# Reading a predicted interface on 3-dehydroquinate dehydratase

The surface covered by this binder is a mixed one. A short target strand offers its edge and a few greasy side chains, a neighbouring helix adds lysines and an acid, and the loops around them bring more charge of both signs. A binder here has to match charges around the rim while fitting snugly against the small hydrophobic patches between them.

The target is 3-dehydroquinate dehydratase from Acholeplasmataceae, an enzyme of the shikimate pathway. The binder is a minibinder of 79 residues. The complexes were modelled, and effects on binding were predicted from those modelled interfaces; nothing was measured.

Target sequence: MKLMVLNGPNLNFLGIREKEIYGNKTYQDLENYLKDYASKNNFELLIKQTNYEGELIDYMQKGYLEKYDGIILNPGALTHYSYSLYDAILAVKPLKVIEVHLTDPTKREDFRKKSVIKDVCFKSIAGLGFESYKKAIDCFL

Starting binder sequence: GKDYVPNAEIRFNGTEKEAKRFIEIAEKEKGLEVEREGNIVYVYPASEKTYKDEEEGHDEFFNSVMKIAKKVDEEFANQ

Here is the predicted structure of the unmutated complex.
């Protein structure tokens, strides 16, 4: 089993700012958490973070071309207005993409309530912290 | 310690019939609040249900949702 975790813009700043929303855990803590889970469950996991929309899309295409079994995607703010990401998710079907968020965006600004990718993602899991990623992985195992 | 209330959302797509069936089953479950937008189902933890801690709350919420989703998938796989 080969899975990909893709983290969009600003996720590398986890644990640096907005600690009241995201807590004190860092992006490195997230990577370590997921790597440990992959080791314990004997699956291959590629973890990438990028602040560049195009690079995120390139990784998604890599997932399709190299026959990954699934993508766990935290697109950050791209969730709310990136139709380029929408097209990228559609283009890699039947490769399944599960949208994840650390917190529930419906409890924040109004623009965060909208997901422009909701119709092309297989599932979405938000608000469980790091467990949003773990539970998304569990959907593929 | 304090009782934990998850602040979470699970969303998934199905056919309209699958979404309606999910809602029907989930509304009979204590601990879940559900909404539907066409083929999309939104599921939230009920505010009245509390858990011992974060891990229990997340596991119980996720497992409750997936149990219903599996039941719906099985019902429609035979049609």
């Amino acid at each position: 089993m080969k899975l990909m975790v893709l983290n969009g813009p600003n996720l590398n700043f986890l644990g640096i700012r907005e600690k009241e929303i995201y807590g004190n855990k860092t992006y490195q803590d997230l990577e370590n958490y997921l790597k440990d889970y992959a080791s314990k469950n004997n699956f291959e996991l590629l973890i990438k973070q990028t602040n560049y929309e195009g690079e995120l899309i390139d990784y998604m295409q890599k997932g399709y071309l190299e026959k990954y079994d699934g993508i766990i995607l935290n697109p950050g703010a791209l969730t709310h207005y990136s139709y380029s990401l929408y097209d990228a998710i559609l283009a890699v079907k039947p490769l399944k993409v599960i949208e994840v968020h650390l917190t529930d965006p419906t409890k924040r600004e109004d623009f965060r309530k909208k997901s422009v990718i909701k119709d092309v993602c297989f599932k979405s899991i938000a608000g469980l912290g790091f467990e949003s990623y773990k539970k998304a992985i569990d959907c593929f195992l | 310690g304090k009782d934990y209330v998850p602040n979470a959302e699970i969303r998934f797509n199905g056919t309209e019939k699958e979404a309606k069936r999910f809602i029907e089953i989930a509304e009979k479950e204590k601990g879940l609040e559900v909404e539907r937008e066409g083929n999309i189902v939104y599921v939230y933890p009920a505010s009245e249900k509390t858990y011992k801690d974060e891990e229990e709350g997340h596991d119980e919420f996720f497992n409750s949702v997936m149990k219903i989703a599996k039941k719906v998938d099985e019902e429609f796989a035979n049609q």

In the starting model, the binder's strand 1 lay along the target strand containing Lys123 to Ala126. Binder Glu9 and Arg11 made backbone-to-backbone hydrogen bonds with target Ala126 and Ser124, and binder Ile10 packed against target Ile125. The binder's helix 2 sat near the target helix that carries Glu131, Lys135 and Cys139. Binder Glu37 and Ile40, on strands 2 and 3, both met target Lys118.

## 1. Glu55Pro and Asp59Asn

The first variant combined two mutations in the binder's helix 2, Glu55Pro and Asp59Asn. It was much less likely to bind, by the model, so the starting design remained the best. Glu55 had only grazed target Glu131, but Asp59 had formed a salt bridge with target Lys135, despite sitting near the like-charged Glu131. In the variant, neither new side chain could be placed with confidence. Asparagine lacks the charge to pair with Lys135 and proline can disturb a helix, so either change may have contributed; the pair cannot be separated.

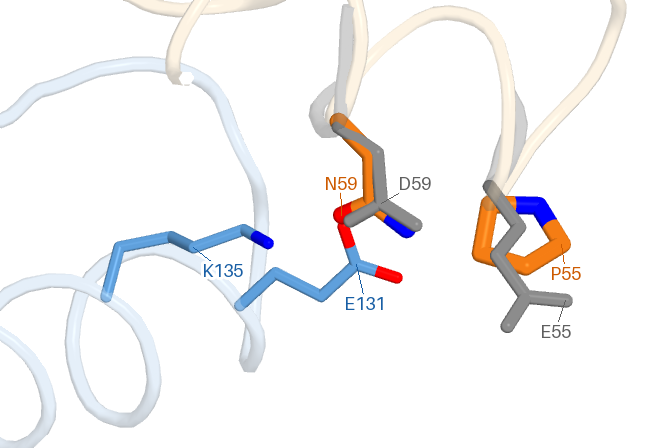
Glu55Pro and Asp59Asn laid onto the earlier design's pose, with the old side chains in gray, the new ones in orange, and target Glu131 and Lys135 in blue. Dashes in these pictures mark polar contacts in a single prediction; a bond that most other predictions lack is treated as absent in the text.

## 2. Met66Ile

This variant carried a single mutation further along helix 2, Met66Ile. It was predicted to be strongly harmful, and the starting design was kept. Met66 had made only marginal contact with target Lys123 and Cys139, and the model gave no reliable position for the isoleucine. Such light contacts do not explain so large a drop. Isoleucine is shorter and branched, so a poorer fit is possible, but that is only a guess.

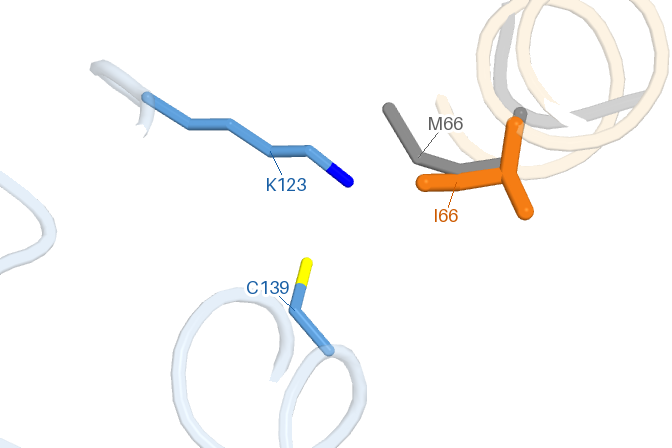
Met66Ile laid onto the earlier design's pose, with target Lys123 and Cys139.

## 3. Arg11Tyr and His58Phe

Here two mutations came together: Arg11Tyr in strand 1 and His58Phe in helix 2. Predicted binding was greatly reduced, and neither was carried forward. Arg11 had formed a salt bridge with target Glu99 and packed on Lys118 and Ser124. His58 had hydrogen-bonded to Glu131 and to the backbone of Leu128, packing on both residues. Neither replacement was confidently placed. Tyrosine has no positive charge for Glu99 and phenylalanine's side chain cannot hydrogen-bond, so lost polar contacts are a plausible cause, though the shares are unknown.

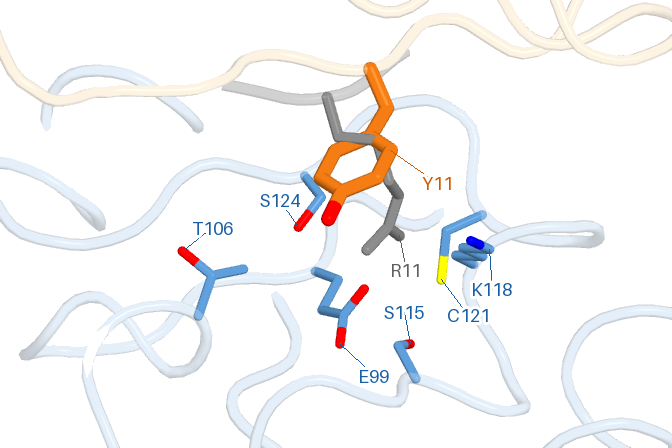
Arg11Tyr, with target Glu99, Thr106, Ser115, Lys118, Cys121 and Ser124.

## 4. Asn13Val

The next variant tested Asn13Val, at the end of strand 1. Predicted binding was essentially unchanged, and the starting design stayed in place. The side chain of Asn13 had hydrogen-bonded to the backbone of target Lys118 and Cys121. Valine cannot do that; it packed on target Asp119 instead, and binder Ile40 came to pack there too. The new packing may have made up for the lost hydrogen bonds.

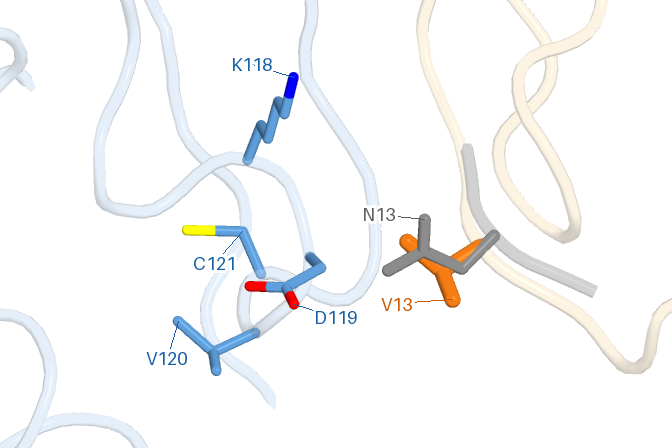
Asn13Val, with target Lys118, Asp119, Val120 and Cys121.

## 5. Glu37Ala

Glu37Ala removed an acidic side chain from strand 2. The mutation was predicted to impair binding, clearly though not drastically, and it was not kept. Glu37 had formed a salt bridge with target Lys118, whereas Ala37 had no lasting contact with the target. Binder Tyr42 gained a hydrogen bond with the same lysine. That bond apparently did not compensate for the missing negative charge beside Lys118.

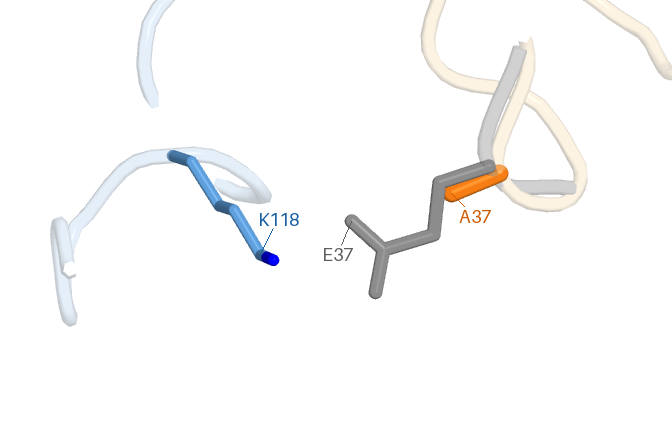
Glu37Ala, with target Lys118.

## 6. Tyr44Lys and Phe62Tyr

This variant paired Tyr44Lys in strand 3 with Phe62Tyr in helix 2. Together they were predicted to be harmless, with no real gain, so the best design so far was still the starting one. Tyr44 had scarcely met target Asp104; Lys44 formed a salt bridge with it but also came near the like-charged Lys107. Phe62 had packed on target Ile125, Lys135 and Cys139. Tyr62 gave up Ile125, kept the other two, and hydrogen-bonded to the backbone of Lys135. Gains and losses may have cancelled, but the pairing hides what each mutation did.

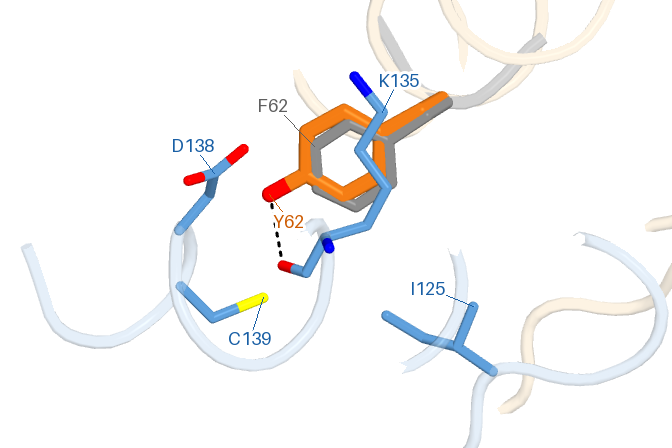
Phe62Tyr, with target Ile125, Lys135, Asp138 and Cys139.

## 7. Gly14Phe and Ile40Leu

Two mutations were combined again: Gly14Phe, in the loop after strand 1, and Ile40Leu, in strand 3. Predicted binding was improved, and this variant became the best design so far, with both mutations carried forward. The contacts do not explain why. Residue 14 had no steady contact with the target before or after, and residue 40 packed on target Lys118 in both forms. Asn13 even lost its side-chain hydrogen bonds to the backbone of Lys118 and Cys121. The benefit belongs to the pair, since neither mutation was tried alone.

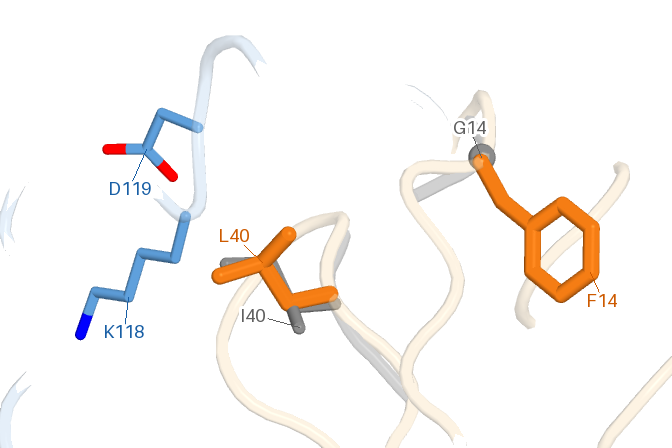
Gly14Phe and Ile40Leu, with target Lys118 and Asp119.

## 8. Ala8Gly and Arg11Tyr

On the new background, Ala8Gly in the loop before strand 1 was joined by Arg11Tyr. The combination was much less likely to bind, by the model, and was dropped. Ala8 had packed on target Gly127 and Leu128, while Arg11 still held its salt bridge with Glu99 and its packing on Lys118 and Ser124. Neither new residue was confidently placed. The missing positive charge opposite Glu99 is again a reasonable suspect, but the glycine may also have contributed.

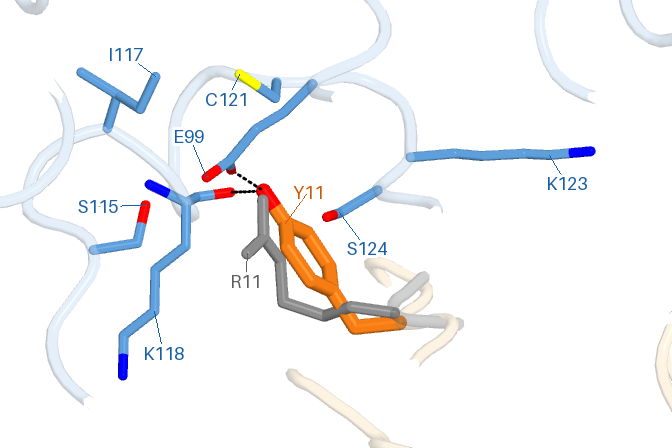
Arg11Tyr, with target Glu99, Ser115, Ile117, Lys118, Cys121, Lys123 and Ser124.

## 9. Ala8Leu

Ala8Leu put a larger side chain at the same loop position, this time alone. It was predicted to be severely harmful, and alanine was retained. On paper the contacts were the same: Leu8 packed on target Gly127 and Leu128, just as Ala8 had. The contact list therefore does not account for the loss. Leucine's extra bulk may simply fit badly in this spot.

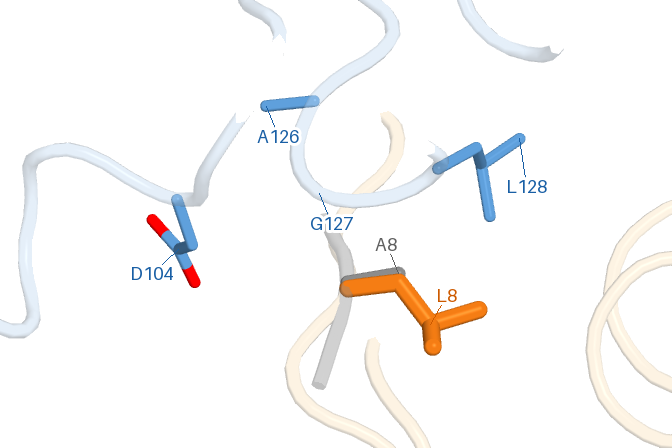
Ala8Leu, with target Asp104, Ala126, Gly127 and Leu128.

## 10. Arg11Trp

Arg11Trp was tested by itself, in the middle of strand 1. Predicted binding fell sharply, leaving the best design so far as it was. The arginine had paired with target Glu99 and packed on Lys118 and Ser124; the tryptophan had no dependable position in the model. With no second mutation to share the blame, the loss can be assigned to this position. Tryptophan offers plenty of surface but no positive charge for Glu99, which probably matters here.

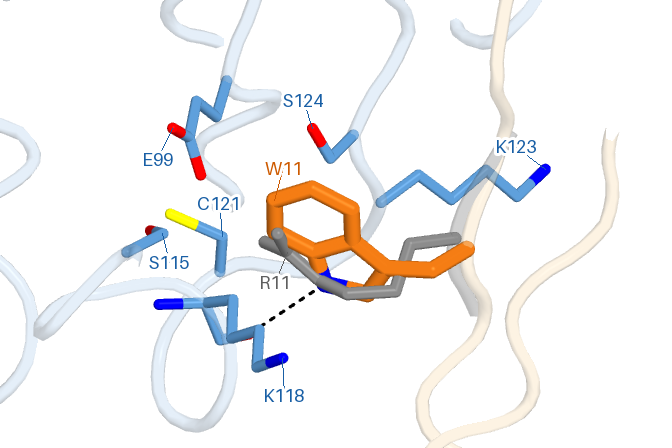
Arg11Trp, with target Glu99, Ser115, Lys118, Cys121, Lys123 and Ser124.

## 11. Leu40Met and Phe62Trp

This variant joined Leu40Met in strand 3 to Phe62Trp in helix 2. It was predicted to be harmful, to a moderate degree, and neither mutation was adopted. Met40 packed on target Lys118 as Leu40 had. Trp62 kept Lys135 and Cys139 and added Ile125. The side chain of Asn13 exchanged a hydrogen bond to the backbone of Asp119 for ones to Lys118 and Cys121. By contacts alone the variant looks no poorer, so the reason remains open, as does the share of each mutation.

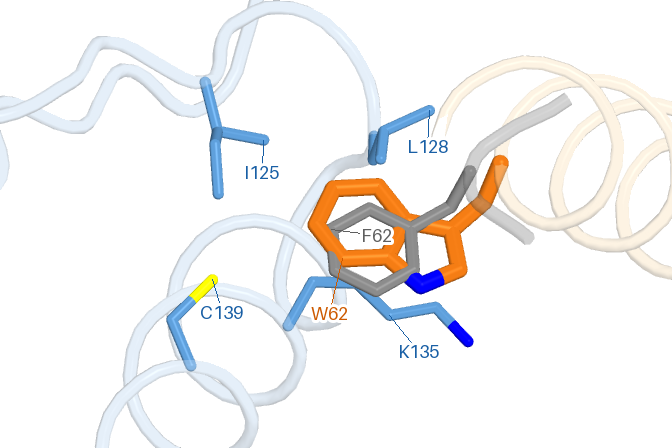
Phe62Trp, with target Ile125, Leu128, Lys135 and Cys139.

## 12. Asn7Leu

Asn7Leu replaced a polar residue with a greasy one in the loop leading into strand 1. Predicted binding was about the same, and asparagine stayed. Both side chains packed on target Lys107. A lysine has a long carbon chain as well as a charge, so it can probably accept either neighbour equally well.

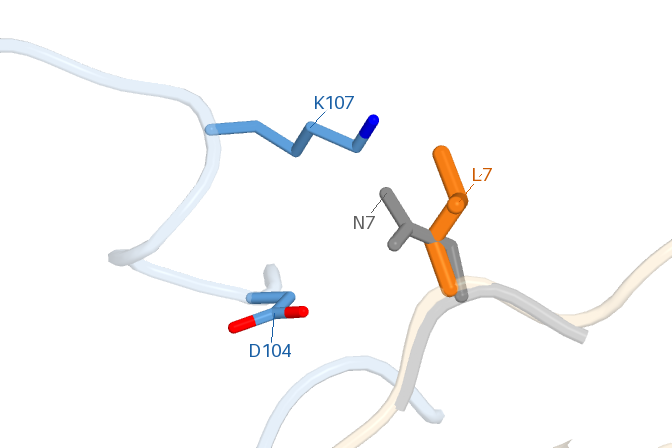
Asn7Leu, with target Asp104 and Lys107.

## 13. Phe12Ile

Phe12Ile exchanged an aromatic residue in strand 1 for a smaller, branched one. The mutation was predicted to be helpful, and it was added to the best design so far. Residue 12 packed on target Lys123 in both forms, but its surroundings changed. Binder Asn13 gained a backbone-to-backbone hydrogen bond with target Phe122, Phe62 packed on Ile125 again, and Met66 now packed on Lys123. The slimmer side chain may have let these neighbours settle closer.

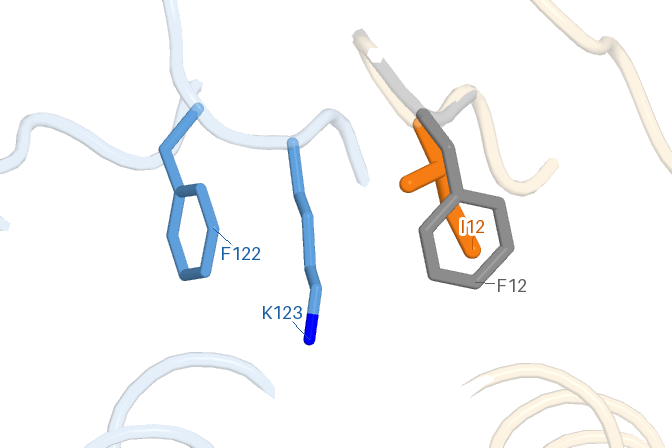
Phe12Ile, with target Phe122 and Lys123.

## 14. Pro6Leu

Pro6Leu changed a loop residue near the start of the binder. This variant was more likely to bind, by the model, and leucine was carried forward. Pro6 had made no steady contact with the target, whereas Leu6 packed on target Leu128. Ala8 gave up its own packing on Leu128 in the process. A larger greasy side chain against a leucine is a sensible match, and may explain the gain.

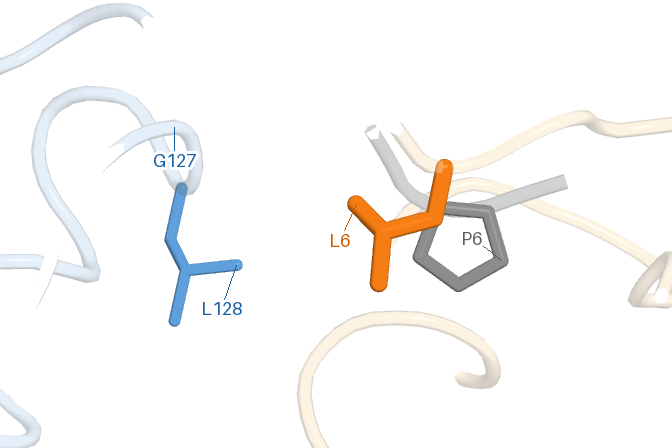
Pro6Leu, with target Gly127 and Leu128.

## 15. Ile10His

Ile10His placed a polar ring in strand 1, where a greasy side chain had been. It was predicted to be very harmful, and the isoleucine was kept. Ile10 had packed on target Ile125, but the model could not settle on a position for the histidine. A polar side chain is a poor partner for isoleucine, which probably underlies the loss.

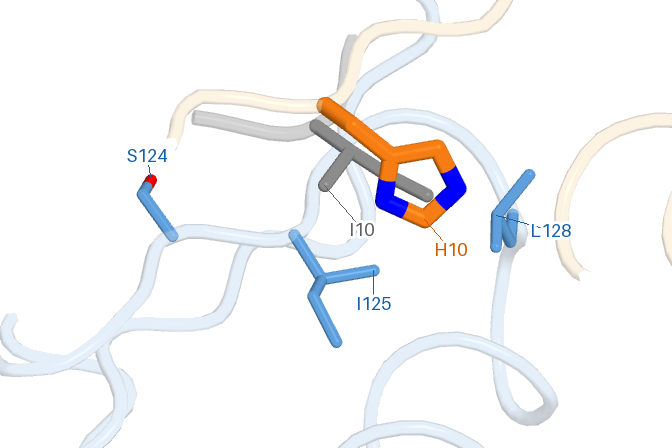
Ile10His, with target Ser124, Ile125 and Leu128.

## 16. Glu9Gln

Glu9Gln neutralized an acid in strand 1 while nearly preserving its size. Predicted binding hardly moved, so glutamate remained. Glu9 had sat close to the like-charged target Asp104, and the mutation removed that clash of charges. The backbone-to-backbone hydrogen bond with Ala126 was present either way. The repulsion from Asp104 was probably costing little.

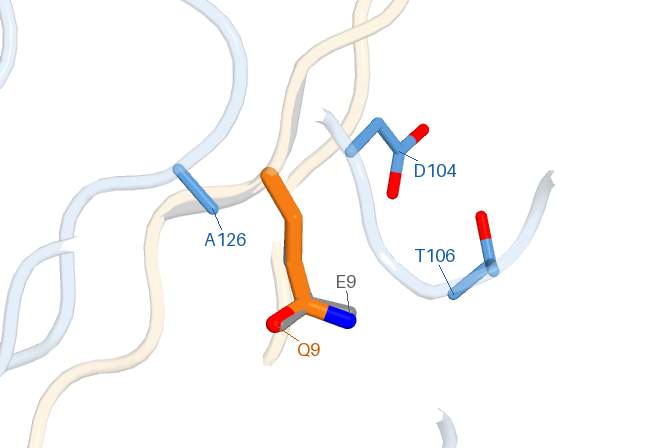
Glu9Gln, with target Asp104, Thr106 and Ala126.

## 17. Ile12Tyr and Asp59Ser

This variant combined Ile12Tyr in strand 1 with Asp59Ser in helix 2. Predicted binding was greatly reduced, and neither mutation was taken up. Tyr12 still packed on target Lys123, but Asn13 lost its hydrogen bonds to Cys121 and Phe122, and Phe62 lost Ile125. Ser59 made no steady contact, so the salt bridge between Asp59 and target Lys135 was gone. The bulk of tyrosine and the lost charge are both plausible causes, and the variant cannot tell them apart.

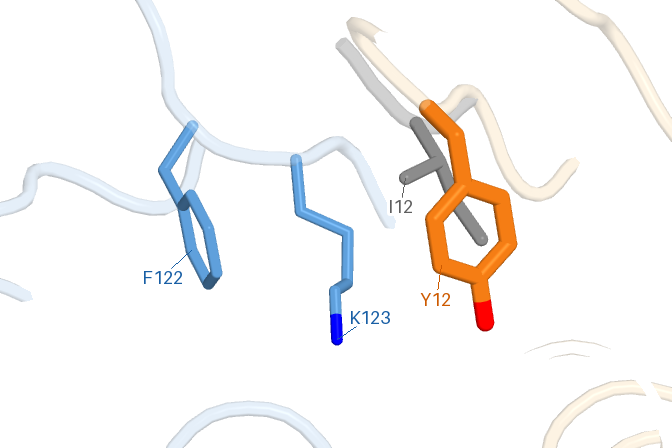
Ile12Tyr, with target Phe122 and Lys123.

## The best design overall

The best design was the variant that added Pro6Leu. It differs from the start by Pro6Leu, Phe12Ile, Gly14Phe and Ile40Leu, and its predicted binding is far better.

Final binder sequence: GKDYVLNAEIRINFTEKEAKRFIEIAEKEKGLEVEREGNLVYVYPASEKTYKDEEEGHDEFFNSVMKIAKKVDEEFANQ

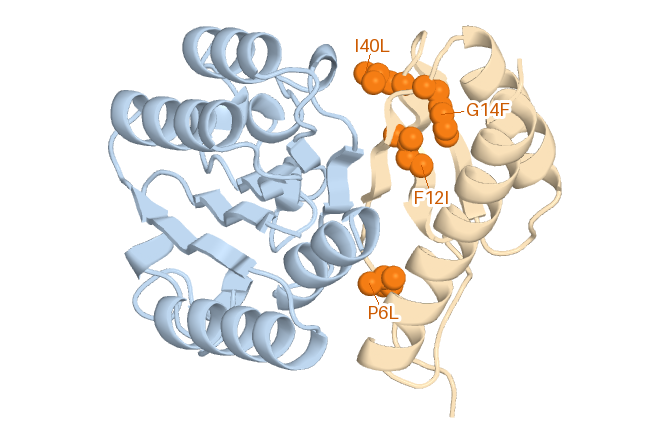
The whole final complex, with the target in pale blue, the binder in pale orange, and the side chains that differ from the start as orange spheres.

## What this target wants from a binder

The predictions favor a binder whose strand 1 lies along the target's Lys123 to Ala126 strand and whose side chains there are chosen with care. Position 11 should keep its arginine, facing Glu99: tryptophan alone was very costly, and tyrosine failed in both pairings. Position 10 should be greasy to suit Ile125. Position 12 favors isoleucine over phenylalanine; tyrosine also did badly, though alongside the loss of Asp59.

In the loop before that strand, leucine at position 6 suits Leu128, while position 8 should stay small, with alanine the safest choice. Leucine there was harmful, and glycine was tried only beside a damaging mutation.

Acids help against the target's lysines. Glu37 is favored opposite Lys118, and Asp59 probably opposite Lys135, although both of its replacements came with a second mutation. In helix 2, Met66 is best left alone, and His58 is worth keeping, with less certainty. Phe62 tolerated tyrosine in one pairing, while tryptophan came with a loss in another. Leucine at position 40 is a reasonable choice, but its benefit was never separated from that of Phe14.

Positions 7, 9 and 13 appear more forgiving, at least for the single replacements tried. What to avoid is bulk at position 8, a polar side chain at position 10, and the loss of a charge that pairs with the target. Similar contacts are no guarantee either: Ala8Leu kept its neighbours and was still predicted to bind far less well.